The target, a bacterial 3-hydroxylacyl-ACP dehydratase: MIERDELCRRIPHGGSMCLLDRVLKWNNRRIICEAVSHRDKSNPLSCDGALSSVVAIEYGAQAMAIHGSMLAENNEIAGQASYLAAVHDVEFKVSWLHDIDHPVTIRAERLIGGAKGIIYQFSLHALSRLLVQGRVTVMMSAQQHQR

The starting design, a 94-residue minibinder: DELEDAVESFGRELVRRYIEERGESSEAFNKLAEEAIRAAVKIAKYGYKNEKDKEEAIEYLKSEENLDRVYERYKDDPQSLILILAAIISLGLI

A model of the two together, with the target as the first chain:
């Protein structure tokens, strides 16, 4: 289990833009995080107290960034994830996140078969309720350095 | 700031090009586009920890070549076309 102070250092954003609260578990293939920031009225991505489900992409991206950082430390990947290459198959089961009355779990899982990049399937759930899911490809580049 | 302007400009141009080439757009598309652009601008507003990453994002978003490439990749998948902006900023050219 990884707490907020450590996980927030692994993403490109800081302060209130760190939307995740903890890493529940992870391995070479997947990461599962938990967040309650969707209910926080001071969430920087809220507009007039409403948090659009489009923001789920940022929740997923932060989980992926943490996962990539931990894999790099463990020598599980040769390079650092550097660039977004693709997004597709996004499904929104809700329009809004701010009124979800339970902590959100963010799951990001690597798919086998990426040539130069990491393909992730991601999803957000409240308990067993699927809120948003989608797929992204993050390109690996030896020319890009990490922060 | 410059990053917010670049993000909005890139997103608006993708949307404008799509509508121009199709001659129409749906209410669902327009609503999602506004939400995605607004989300991306807010992500950009709170910025990056690293000034180099911010400058790199600005350079990417100001490139007509990158705009053309993104548009051509997603022009037949309008939902992904407008969501790619949020994904680009979210993943931060990591």
């Amino acid at each position: 289990m990884i707490e907020r102070d450590e996980l927030c250092r692994r993403i490109p954003h800081g302060g209130s833009m760190c939307l995740l609260d903890r890493v529940l578990k992870w391995n070479n293939r997947r990461i599962i995080c938990e967040a309650v920031s969707h209910r926080d009225k001071s969430n920087p991505l809220s507009c007039d107290g409403a948090l659009s489900s489009v923001v789920a992409i940022e929740y997923g991206a932060q989980a992926m960034a943490i996962h990539g950082s931990m894999l790099a430390e463990n020598n599980e990947i040769a390079g650092q994830a550097s660039y977004l290459a693709a997004v597709h198959d996004v499904e929104f089961k809700v329009s809004w996140l701010h009124d979800i009355d339970h902590p959100v779990t963010i799951r990001a899982e690597r798919l086998i078969g990426g040539a130069k990049g990491i393909i992730y399937q991601f999803s957000l759930h409240a308990l067993s309720r699927l809120l948003v899911q989608g797929r992204v490809t993050v390109m690996m580049s030896a020319q890009q350095h990490q922060r | 700031d410059e990053l917010e302007d670049a993000v909005e400009s890139f997103g608006r141009e993708l949307v404008r090009r799509y509508i121009e080439e199709r001659g129409e757009s749906s209410e669902a598309f327009n609503k999602l586009a506004e939400e995605a652009i607004r989300a991306a601008v807010k992500i950009a507003k709170y910025g990056y920890k690293n000034e180099k990453d911010k400058e790199e994002a600005i350079e990417y978003l100001k490139s007509e070549e990158n705009l053309d490439r993104v548009y051509e990749r997603y022009k037949d998948d309008p939902q992904s076309l407008i969501l790619i902006l949020a994904a680009i900023i979210s993943l931060g050219l990591i």

The site combined a largely hydrophobic patch of target helix and strand, including Val54, Ile57, Leu84 and Val87, with acidic Glu58 and loops around His13 and Leu45. The binder laid its fifth helix across the patch and its second against the loops. All structures and binding outcomes described here came from computation, and none was measured.

The first variant, with arginine in place of the binder's Asp53, gave a predicted gain. Neither side chain touched the target steadily in this comparison, and nearby Lys49 lost its hydrogen bonds to the target backbone. The charge reversal may have mattered, but the contacts offered no explanation. This variant became the running best.

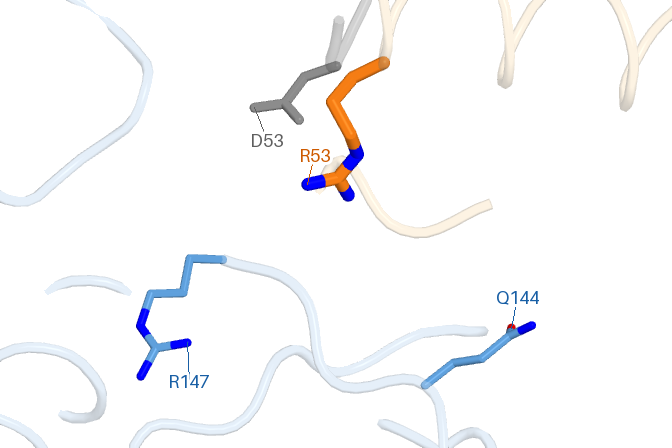
Arginine in place of Asp53, with the old side chain gray, the new one orange, and target residues Gln144 and Arg147 blue. Only one of the repeated predictions is pictured each time, with dashes for its possible hydrogen bonds; the text counts only contacts that most of the models share.

Asparagine in place of Ser90, in the fifth helix, was predicted to bind more weakly. It kept serine's hydrogen bond and packing with target Glu58 and also reached target Ala61, but binder Tyr74 lost its hydrogen bond to the backbone of target Val87. The larger side chain may have disturbed the helix's seating. Serine stayed.

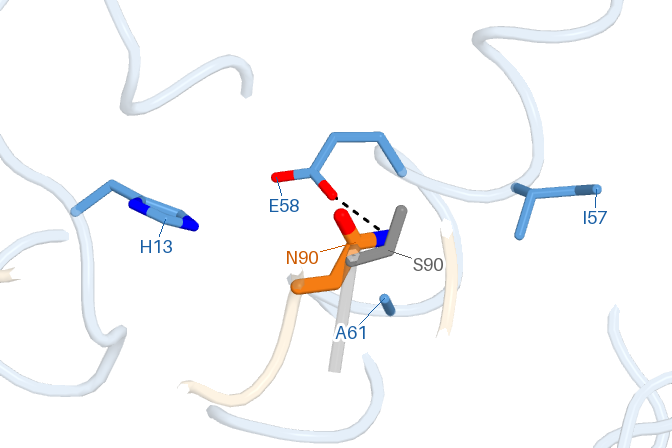
Asparagine in place of Ser90, with target His13, Ile57, Glu58 and Ala61.

Methionine in place of the same Ser90 brought a predicted loss. It lay against target Ile57 and Glu58 without serine's hydrogen bond. Since asparagine had kept that bond and still fared worse, bulk seemed the likelier shared problem. The mutation was dropped.

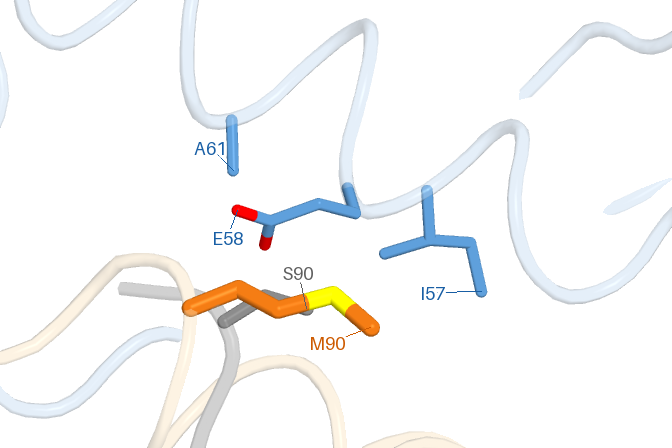
Methionine in place of Ser90, with target Ile57, Glu58 and Ala61.

Arginine in place of Lys42, glutamate in place of Gln79, proline in place of Ser80 and valine in place of Ile84 together produced a large predicted loss. Arg42 bonded to the backbone of target Pro44 instead of Ser46. Binder positions 79 and 80 gave up their hydrogen bonds to the backbone of target Val90 and Val87, and the smaller Val84 only grazed that strand. A loosened hold on the strand was a plausible cause, though no single mutation could be blamed. All were discarded.

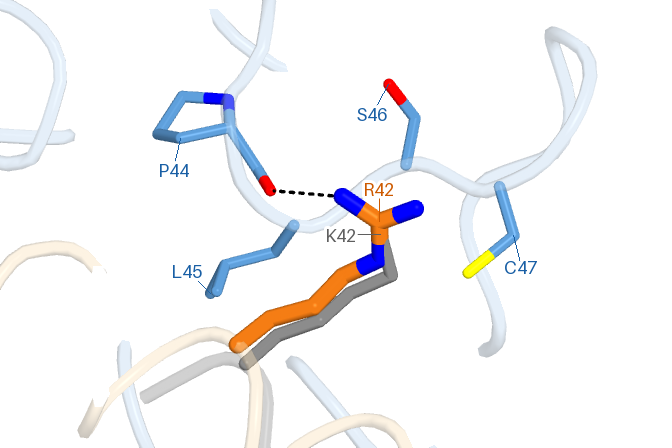
Arginine in place of Lys42, with target Pro44, Leu45, Ser46 and Cys47.

With leucine in place of Asn50, in a binder loop, the design was predicted to bind more tightly. Neither residue made lasting contact with the target, so the interface left the result unexplained. Leu50 joined Arg53 in the running best.

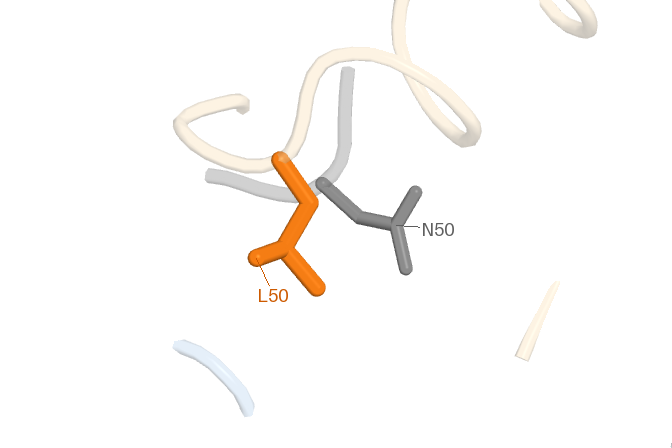
Leucine in place of Asn50, with no target residue near enough to draw.

Lysine in place of Arg38, in the second helix, led to a predicted loss. Arginine had rested on target Cys47, which lysine hardly reached. The charge was unchanged, suggesting that arginine's length and broad, flat tip were what counted. Arginine was retained.

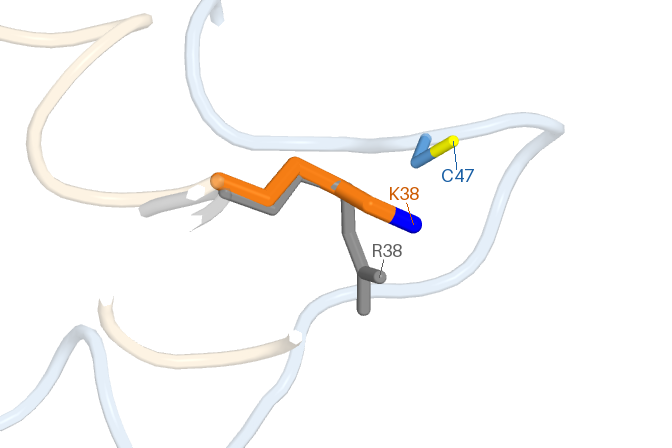
Lysine in place of Arg38, with target Cys47.

A variant with alanine in place of Gln79 was predicted to bind more weakly. Alanine touched target Val90 but could not replace glutamine's hydrogen bond to its backbone, and binder Leu83 slipped off target Val54. New packing elsewhere apparently did not compensate for the missing polar anchor, and Gln79 remained.

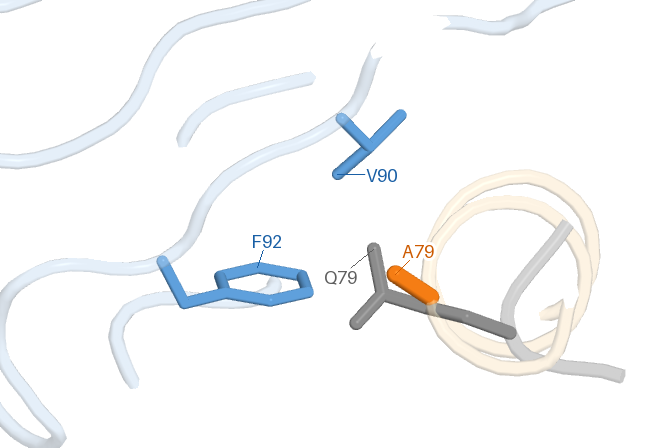
Alanine in place of Gln79, with target Val90 and Phe92.

Glutamate in place of Leu32, in the second helix, caused a large predicted loss. Leucine had only brushed target Val54 and Phe92. Glutamate hydrogen-bonded to target Ser95 and met Trp96, but the binder shifted, breaking the bonds from its Glu35 and Gly47 to target Ser52 and His13. A charge beside the hydrophobic patch may have forced a poorer arrangement. The variant was set aside.

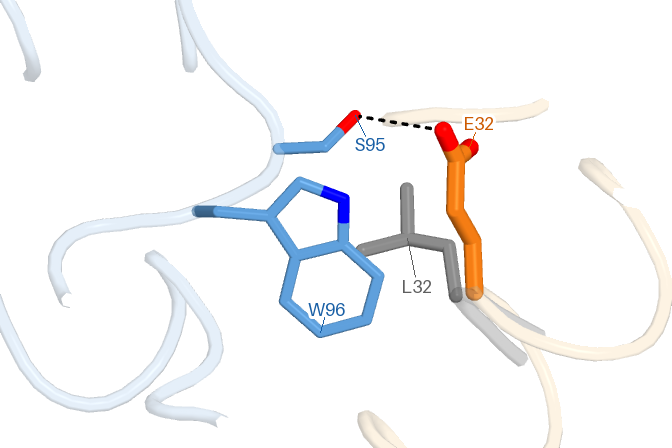
Glutamate in place of Leu32, with target Ser95 and Trp96 and the old binder overlaid on the new pose.

Phenylalanine in place of Tyr60, glutamate in place of Arg73, phenylalanine in place of Ile84 and valine in place of Ala86 together yielded a predicted gain. Position 60 stayed clear of the target, and 73 remained marginal. Phe84 packed on target Leu84 and Val87, where isoleucine had met Ala86 and Val87. Binder Val86 firmed up a faint contact with target Ile57, and binder Ile88 reached target Leu84. Fuller hydrophobic coverage may have helped, although no mutation was tested alone. All four entered the running best.

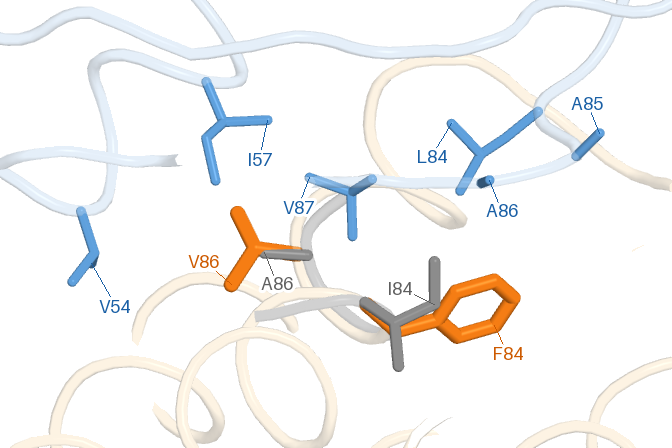
Phenylalanine in place of Ile84 and valine in place of Ala86, with target Val54, Ile57 and Leu84 through Val87.

Glycine in place of Leu93, in the binder's tail, left predicted binding about the same. Leucine had merely skimmed target Tyr83 and Leu84, and glycine skimmed Ser82, so there was probably little to lose. The running best stood.

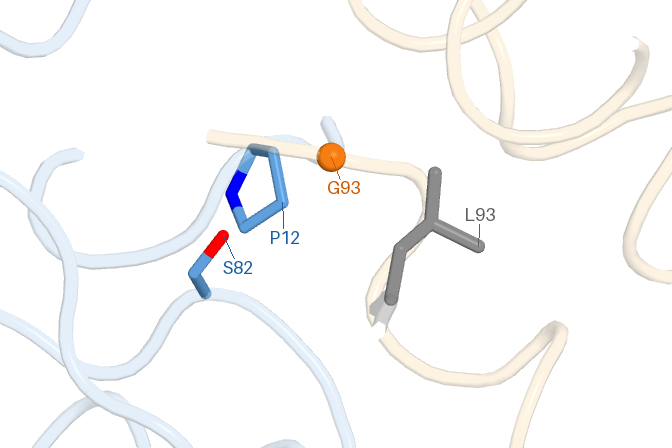
Glycine in place of Leu93, with target Pro12 and Ser82 and the old binder overlaid on the new pose.

For histidine in place of Leu91, at the end of the fifth helix, the prediction was essentially unchanged. Histidine traded leucine's contacts with target Ala61, Leu84 and Val136 for one with Pro12, and binder Phe84 and Ile88 lost their packing. The contacts did not show why this cost so little. Leucine was kept.

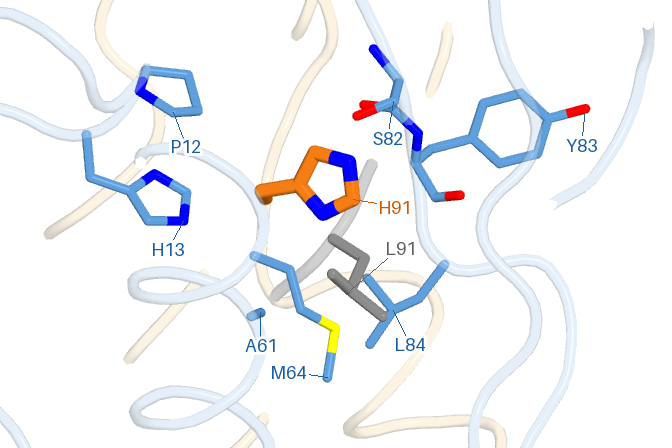
Histidine in place of Leu91, with target residues including Pro12, Ala61 and Leu84.

A large predicted loss came from combining lysine in place of Ile43, leucine in place of Tyr46, isoleucine in place of Leu91 and phenylalanine in place of Leu93. Lys43 formed a salt bridge with target Glu58 but left Leu45, while binder Ser90 stopped packing on Glu58. Leu46 kept tyrosine's partners, Ile91 moved to target Tyr83, and Phe93 made only glancing contact. Burying lysine's charge may have cost more than the bridge repaid, but its effect was not isolated. None was carried forward.

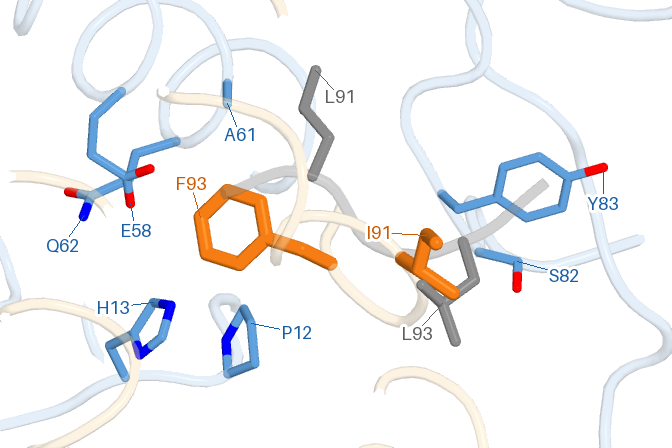
Isoleucine in place of Leu91 and phenylalanine in place of Leu93, with target residues including Pro12, Ala61 and Tyr83 and the old binder overlaid on the new pose.

With leucine in place of Ser90, the binder was predicted to bind much more weakly. Leucine abandoned target Glu58 for Ala61, and binder Tyr74, Phe84 and Ala87 all lost their hold on target Val87. As with asparagine and methionine, the position seemed too cramped for a larger residue, and serine stayed.

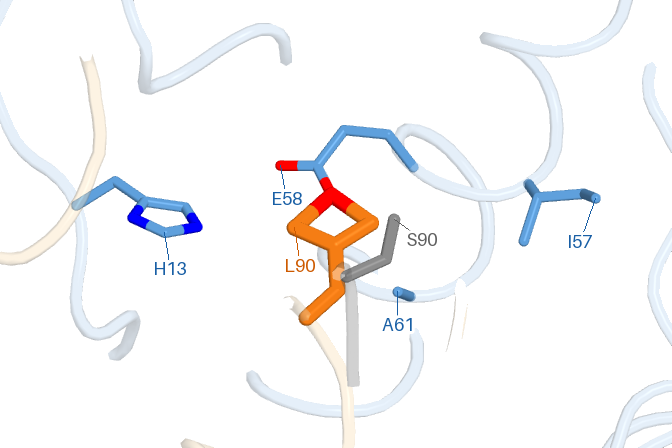
Leucine in place of Ser90, with target His13, Ile57, Glu58 and Ala61.

Histidine in place of Ser80, phenylalanine in place of Leu83, asparagine in place of Ser90 and threonine in place of Leu91 resulted in a large predicted loss. His80 gained hydrogen bonds to the backbone of target Asp89 and Val90, Phe83 kept leucine's partners, Asn90 still bonded to target Glu58, and Thr91 retained only Ala61. The binder shifted, however, and its Gln79 lost the bond to target Val90. Added bulk may have displaced the helix; only Asn90 had been tested alone, also unfavorably. The set was rejected.

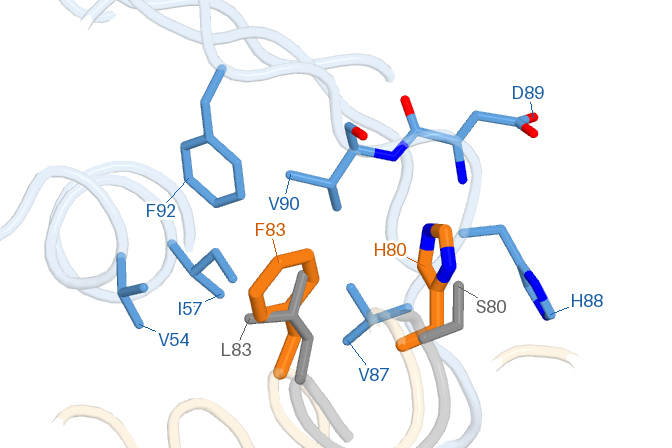
Phenylalanine in place of Leu83 and histidine in place of Ser80, with target residues including Val54, Ile57, Val90 and Phe92.

Glutamate in place of Leu93 made no appreciable difference to predicted binding. It replaced leucine's faint contacts with packing on target His13. Like glycine, it suggested a tolerant position, and it was not adopted.

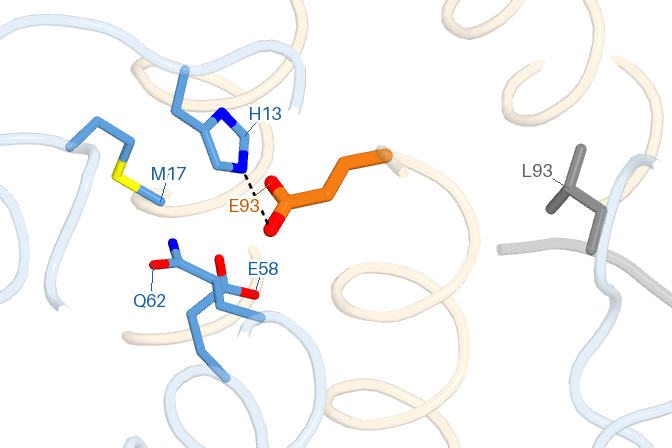
Glutamate in place of Leu93, with target His13, Met17, Glu58 and Gln62 and the old binder overlaid on the new pose.

The best design overall carried Leu50, Arg53, Phe60, Glu73, Phe84 and Val86. It was predicted to bind far more tightly than the start, through a confidently modelled interface in which Arg53 rested on target Pro12.

Its sequence: DELEDAVESFGRELVRRYIEERGESSEAFNKLAEEAIRAAVKIAKYGYKLEKRKEEAIEFLKSEENLDRVYEEYKDDPQSLILFLVAIISLGLI

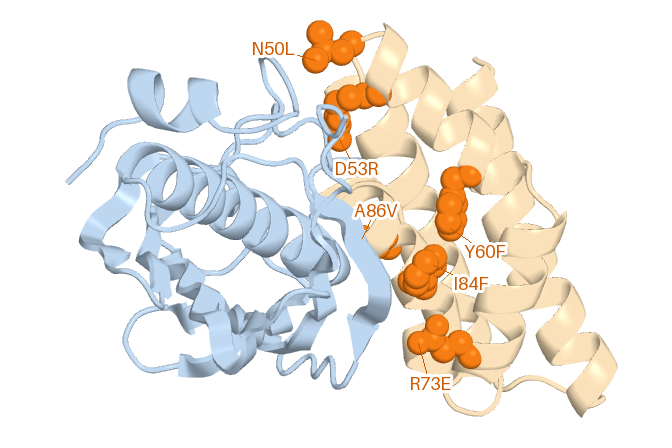
The final complex, with the target pale blue, the binder pale orange and the mutated side chains as orange spheres.

The predictions favored a closely seated hydrophobic helix, with binder Leu83, Phe84, Val86 and Ala87 covering the patch around target Ile57, Leu84 and Val87. They favored a small serine at binder position 90 facing target Glu58, a glutamine at 79 to bond with the target backbone, and an arginine at 38 to reach target Cys47. Binder Ile43 and Tyr46 supplied packing against the target loops, and Leu50 and Arg53 were preferred for unclear reasons. Positions 91 and 93 tolerated the single mutations tried. The predictions argued against enlarging residue 90, placing an acid at 32, or adding polar contacts at the expense of the binder's overall fit.